Interviewer: What is the target, and where is its site?

Designer: It is a DUF1684 domain-containing protein from Polaribacter, possibly just one domain. The site spans helices, strands and loops, mixing aromatic and charged side chains. Every structure and outcome here is computed, and none is measured.

Interviewer: The target sequence is MVNAKLTKTENAPIFEMATTTDRKPLYKEYGILEFNIKGTNCTLTIYQSQAEAEDEKYKNYLFLPFTDDTSGEDSYGGGRYMDVFTTDEKPNGTIELNFNNTYNPYCAYNEKYSCPLTPRKNHLDIEIKAGVKVFKKH

The starting design, an 84-residue minibinder, is GVEELIEEARELLEAIMRLWREEGYPKELSPETEEKVYDLVQRILSILDELEASGLPRSEKLDHAWELKDLVNEVGQKLYAWDQ

What happens with binder mutations Glu8Ser+Glu11Asn+Asp63Gly+Lys69Glu?

Designer: Glu8 rests against target Tyr106 and Tyr113, while Glu11, Asp63 and Lys69 form salt bridges with target Lys112, Lys57 and Asp83, respectively. The mutant comes out far behind the start in the prediction, with no reliable placement. Lost charge pairs and an acid facing Asp83 are plausible causes.

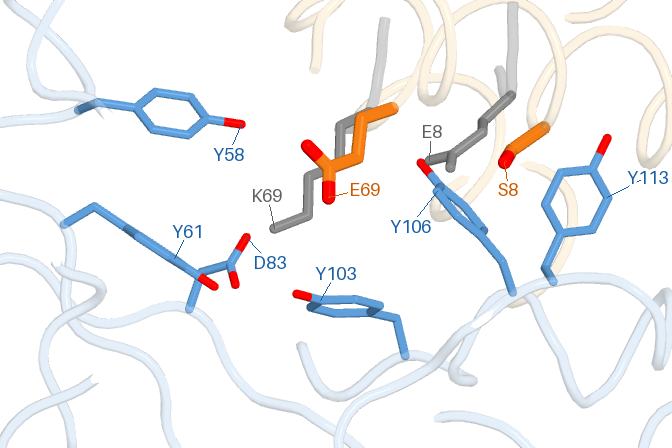
Binder Lys69Glu and Glu8Ser near target Asp83, Tyr103, Tyr106 and Tyr113, with old side chains gray, new ones orange and target residues blue. Here and below, any dashes link polar atoms that lie close in one sampled model; the text counts only contacts that most of the models share.

Interviewer: Back on the starting design, what about Ala15Glu?

Designer: Ala15, in helix 1, has no steady target contact. The mutant comes out ahead in the prediction and becomes the running best. Glutamate grazes target Tyr109 and Asn110, so its longer reach may help.

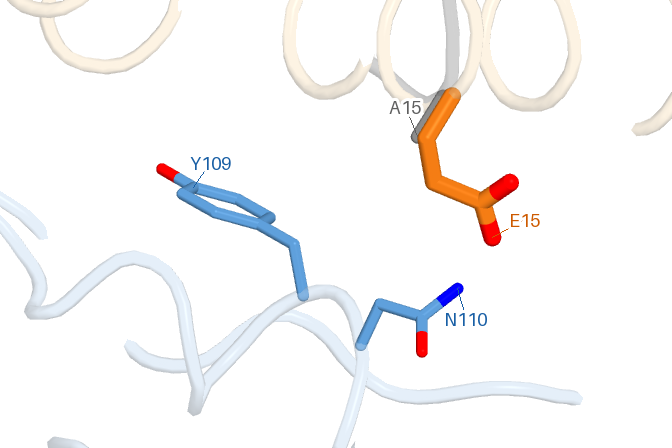
Binder Ala15Glu beside target Tyr109 and Asn110.

Interviewer: And adding Glu11Ala+Leu48Phe+Leu68Ile+Trp82Tyr?

Designer: Glu11 pairs with target Lys112, and neither leucine holds a contact. Trp82, in the binder's tail, lies against target Thr70, Asp74 and the loop around Gly131. This mutant is far more likely to bind, by the model, and becomes the running best. Ala11 nestles against target Tyr113, with a backbone hydrogen bond. Tyr82 keeps the backbone bond to Gly131, while Phe48 and Ile68 stay clear of the target. Fit may improve, but no single mutation can take the credit.

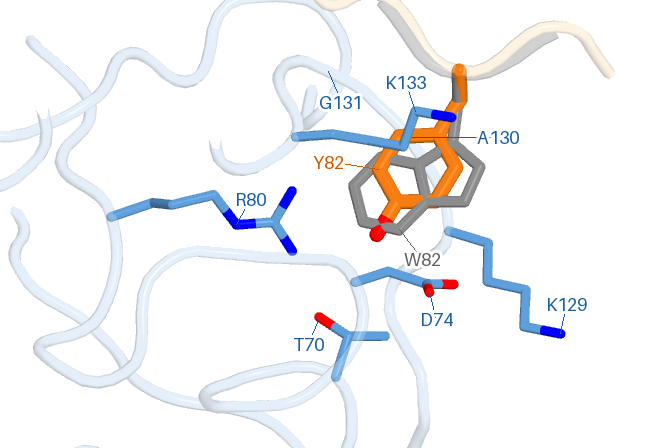
Binder Trp82Tyr among target Thr70, Asp74, Gly131 and Lys133.

Interviewer: How does Asp49Gly+Asp70Ser fare?

Designer: Asp49, in helix 2, has no steady contact, and Asp70 sits near the like-charged target Asp83. The prediction puts this mutant far behind. Neither replacement engages the target. Any relief from repulsion may be outweighed by glycine loosening the helix.

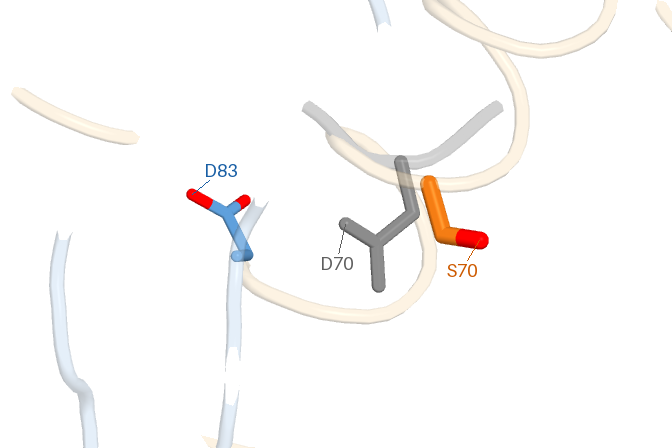
Binder Asp70Ser near target Asp83.

Interviewer: What about Ala11Ser+Leu12Phe+Lys27Pro+Asn73Ala?

Designer: Ala11 touches target Tyr113, Leu12 touches Tyr106 and Tyr109, and Asn73 touches Tyr103. Lys27 has no steady partner. By the model, binding is much less likely. Ser11 adds a hydrogen bond to Tyr113 and Pro27 reaches target His138, but Phe12 loses Tyr106 and binder Glu15 loses its partners. That disturbance of helix 1 may outweigh the gains.

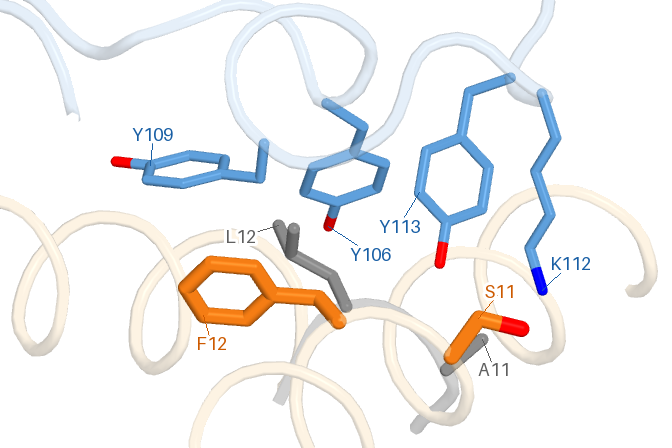
Binder Leu12Phe and Ala11Ser beside target Tyr106, Tyr109 and Tyr113.

Interviewer: And Tyr25Lys+Leu62Val+Asp63Met+Gln77Phe?

Designer: Tyr25 leans on target Phe135 and Lys136, and Leu62 on Asp55 and Tyr58. Asp63 bonds to target Lys57 and Tyr58, and Gln77 to the backbone of Asn101 and Thr102. The mutant falls far behind in the prediction. Lys25 and Met63 lose contact, and Val62 keeps only Asp55. Phe77 meets target Asn100, Gly131 and Val132, probably a poor exchange for the lost polar bonds.

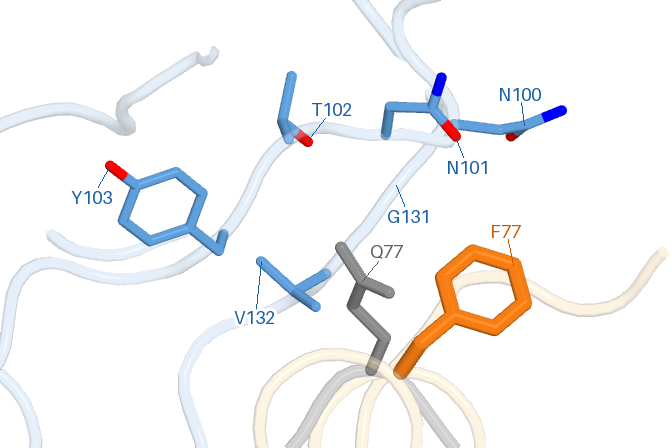
Binder Gln77Phe near target Asn100, Asn101, Thr102 and Val132.

Interviewer: What does Leu13Phe+Asp63Ser+Val75Ile+Gln77Asn do?

Designer: Leu13 and Val75 lack steady contacts, while Asp63 and Gln77 make the bonds just described. This one is far less likely to bind, by the model. Asn77 keeps the bond to target Thr102 and touches Val132, but loses Asn101. The other replacements find no partner. Uncharged Ser63 cannot form the salt bridge, which may contribute.

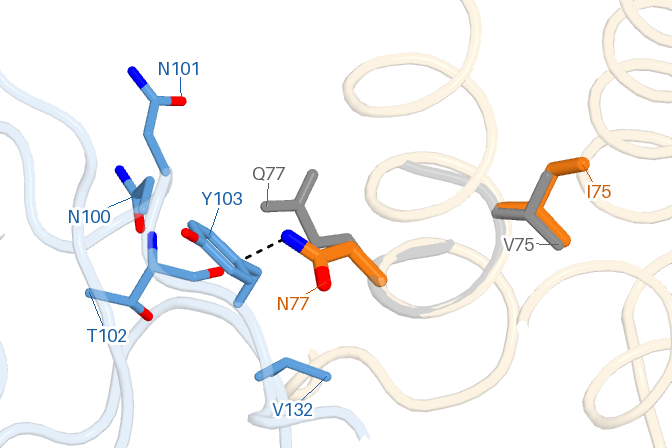
Binder Gln77Asn and Val75Ile, with target Asn101, Thr102 and Val132.

Interviewer: What about Glu34Asp alone?

Designer: Glu34, in helix 2, has no steady target contact. The mutant comes out far behind in the prediction. Asp34 makes none either, and binder Tyr25 loses target Lys136. Contacts hardly explain so large a drop, though aspartate suits helices less well.

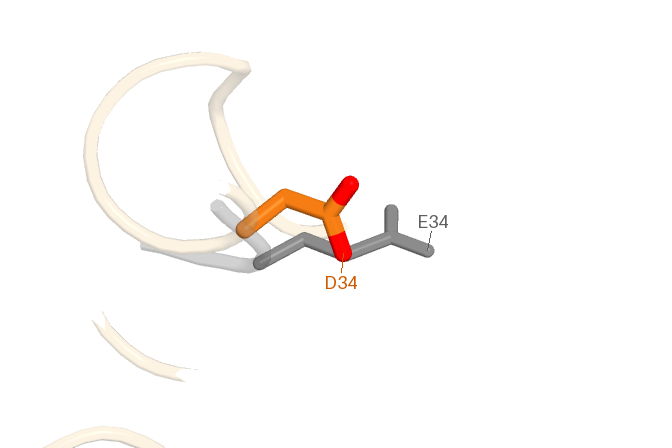
Binder Glu34Asp, with no target residue close enough to draw.

Interviewer: And Tyr80Ser?

Designer: Tyr80, in the tail, lies against target Tyr109, Lys133 and Phe135, and pairs backbones with Lys133. The model makes this mutant less likely to bind. Serine keeps the pairing, still touches Phe135 and bonds to the backbone of target Val134, but loses Tyr109. The ring probably fills that aromatic patch better.

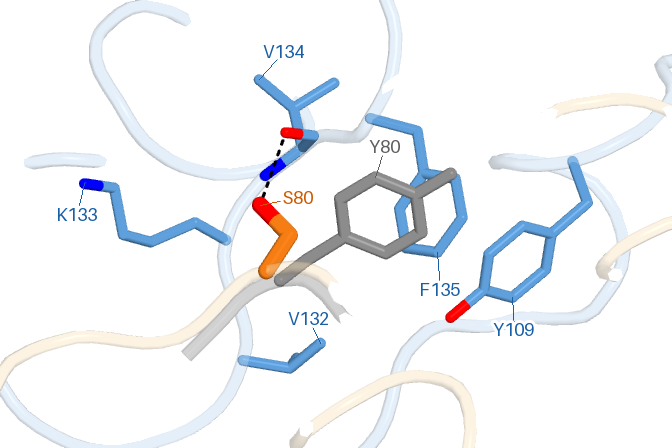
Binder Tyr80Ser among target Tyr109, Lys133, Val134 and Phe135.

Interviewer: How about Ala65Gly?

Designer: Ala65 sits in helix 3 without a steady target contact. In the prediction, the mutant lands far behind. Contacts are unchanged and offer no explanation, but glycine may destabilize the helix carrying binder Asp63, Trp66 and Lys69.

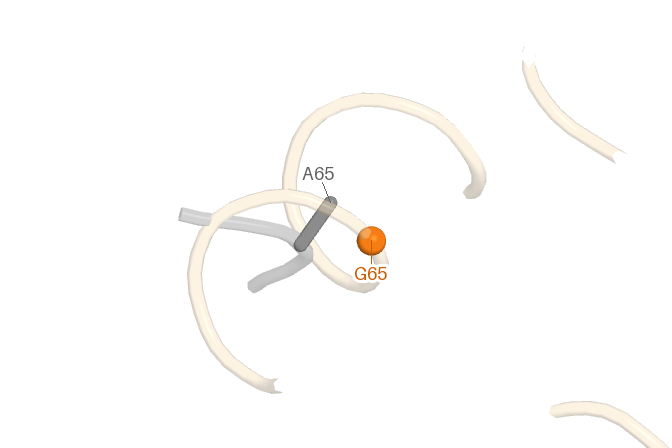
Binder Ala65Gly, with no target residue within drawing range.

Interviewer: What happens with Asp63Ile?

Designer: Asp63 has its salt bridge to target Lys57 and hydrogen bond to Tyr58. Binding becomes far less likely, by the model. Isoleucine makes neither bond, and binder Leu62 also loses Tyr58. This isolated change suggests the acid matters, consistent with the glycine, methionine and serine mutants.

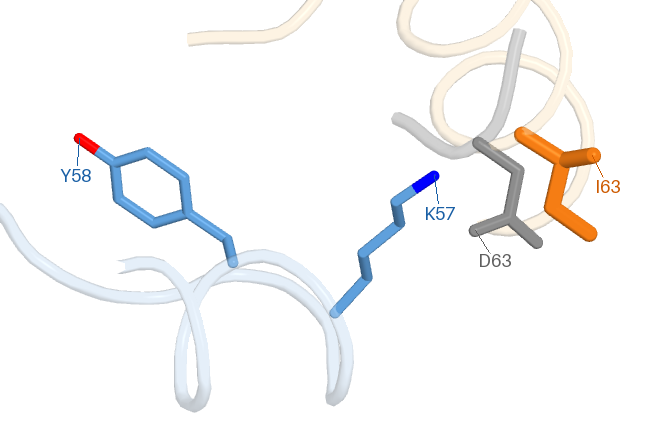
Binder Asp63Ile beside target Lys57 and Tyr58.

Interviewer: And Glu34Asp+Asp49Gly together?

Designer: Neither original residue holds a target contact. The pair comes out far behind in the prediction. The replacements make none, while binder Tyr25 loses target Lys136 and Tyr80 stops leaning on Lys133. A less stable helix 2 is one possible reason.

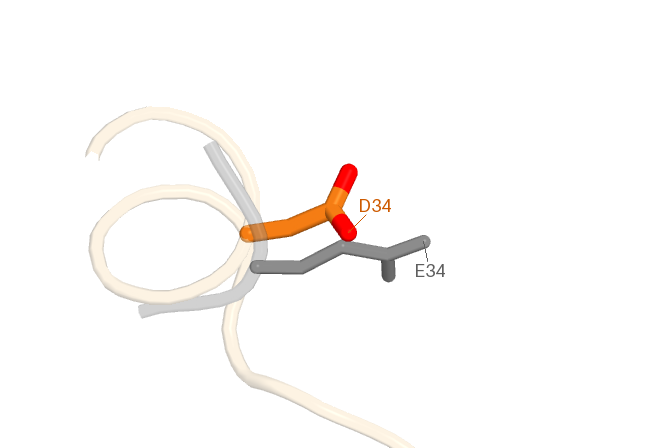
Binder Glu34Asp, with no target residue near enough to show.

Interviewer: What about Leu12Glu+Tyr25Gly+Trp66Arg+Gln77Asn?

Designer: Leu12 meets target Tyr106 and Tyr109, Tyr25 meets Phe135 and Lys136, and Gln77 bonds to the Asn101 and Thr102 backbone. Trp66 lies among target Glu52, Tyr58, Tyr61 and Phe85. By the model, the mutant is much less likely to bind, and it finds no dependable position. Stripping hydrophobic side chains from several aromatic patches probably costs too much.

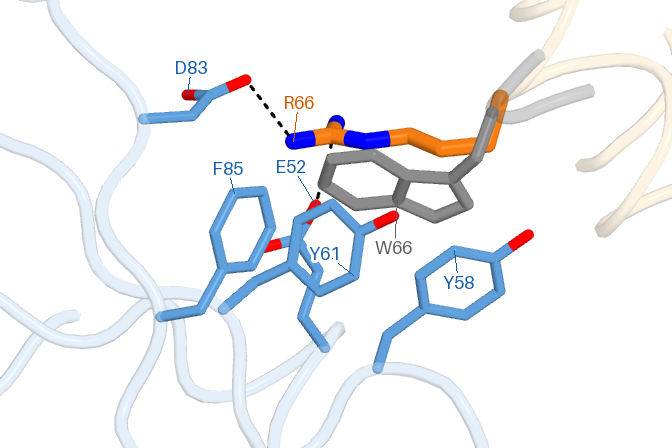
Binder Trp66Arg among target Glu52, Tyr58, Tyr61 and Phe85.

Interviewer: And Ala11Arg?

Designer: Ala11 fits against target Tyr113, with its backbone hydrogen bond. The prediction leaves this mutant far behind. Arginine only brushes the tyrosine and loses the bond, perhaps because it is too bulky for that close approach.

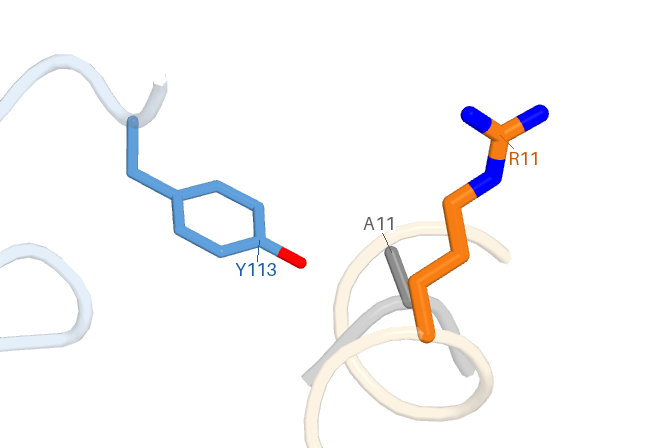
Binder Ala11Arg beside target Tyr113.

Interviewer: How does Glu34Asp+Ala65Gly fare?

Designer: Neither position steadily touches the target. Like each mutation alone, the combination is far less likely to bind, by the model. The new residues gain nothing, and binder Glu15 slips off target Tyr109. Weakened helices could again be responsible.

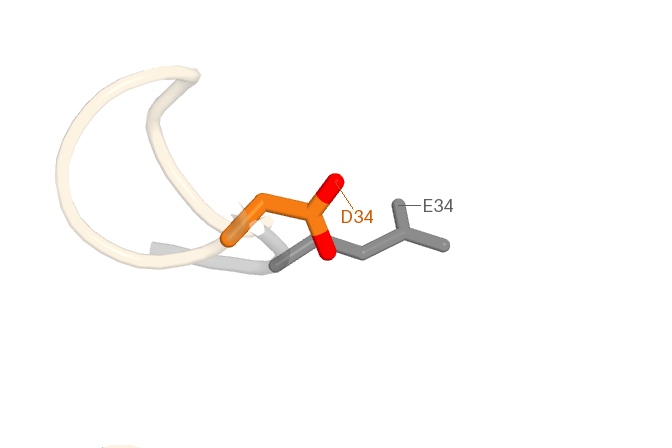
Binder Glu34Asp, with no target residue close enough to appear.

Interviewer: What about Glu15Gln?

Designer: In the running best, Glu15 touches target Tyr109 and hydrogen-bonds to Asn110. The mutant comes out far behind in the prediction. Glutamine keeps Tyr109 but loses Asn110, and binder Ala11 loses its bond to target Tyr113. With length preserved, the carboxylate seems to matter, perhaps as a stronger hydrogen-bond acceptor.

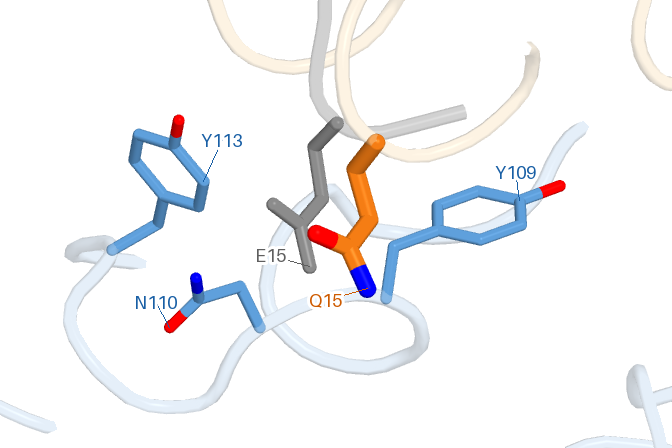
Binder Glu15Gln near target Tyr109, Asn110 and Tyr113.

Interviewer: And Glu67Lys+Asn73Val?

Designer: Both are in helix 3, where Glu67 has no steady partner and Asn73 rests on target Tyr103. This mutant comes out ahead in the prediction and becomes the running best. Lys67 makes no steady contact, and Val73 stays on Tyr103, whose ring may suit a nonpolar neighbor. The binder also shifts: Leu12 in helix 1 leaves target Tyr106 and Tyr109, while helix 2 brings Tyr38 to Phe135, and Val41 and Gln42 to Tyr109. The gain could stem from either mutation or the new placement.

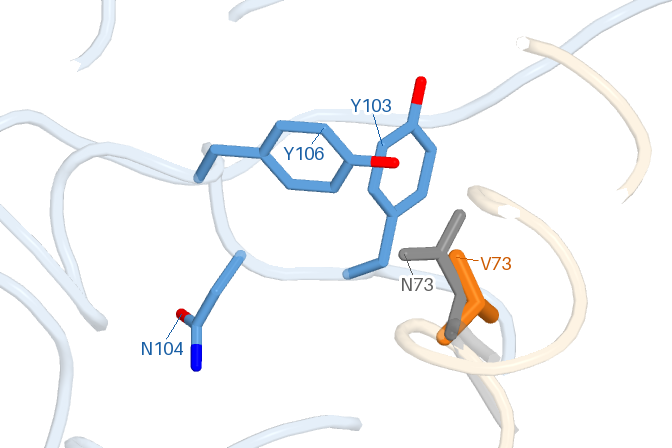
Binder Asn73Val near target Tyr103, Asn104 and Tyr106.

Interviewer: Which design is best overall?

Designer: That one, carrying Glu11Ala+Ala15Glu+Leu48Phe+Glu67Lys+Leu68Ile+Asn73Val+Trp82Tyr. It comes out far ahead of the start in the prediction, with a confidently modelled interface. Its sequence is GVEELIEEARALLEEIMRLWREEGYPKELSPETEEKVYDLVQRILSIFDELEASGLPRSEKLDHAWKIKDLVVEVGQKLYAYDQ

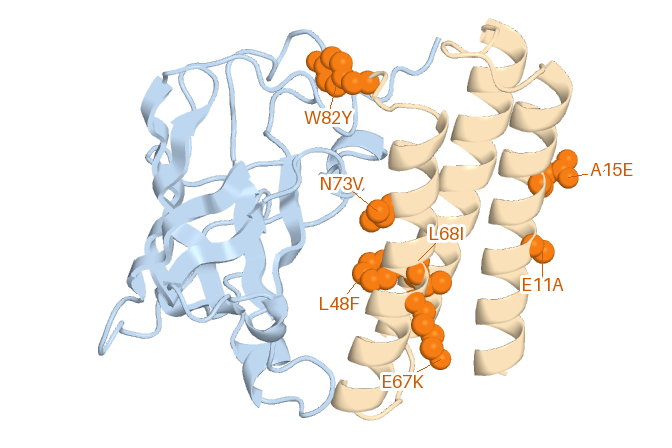
The final complex, with the target pale blue, the binder pale orange and side chains that differ from the start as orange spheres.

Interviewer: So what does this target want from a binder?

Designer: The predictions favor hydrophobic cover for its aromatic patches, flanked by matched charges. In helix 3, that means an acid at binder position 63 for target Lys57 and Tyr58, Trp66 against Tyr58, Tyr61 and Phe85, Lys69 for Asp83, and Val73 on Tyr103. Gln77 supplies a hydrogen bond to the target backbone. In the tail, they favor aromatic residues at 80 and 82, whose backbones pair with target Lys133 and Gly131.

Target Tyr106, Tyr109 and Tyr113 are covered in either placement. With helix 1 there, the predictions favor a small Ala11 and an acidic Glu15. In the final design, helix 2 does the job through nonpolar Val41, Leu45 and Phe48, with Asp49 pairing with target Lys112, though no mutant probes those contacts.

The predictions weigh against removing the acid at 63, shrinking Tyr80, or putting glycine at 65 or aspartate at 34. Even a helix position with no target contact can matter.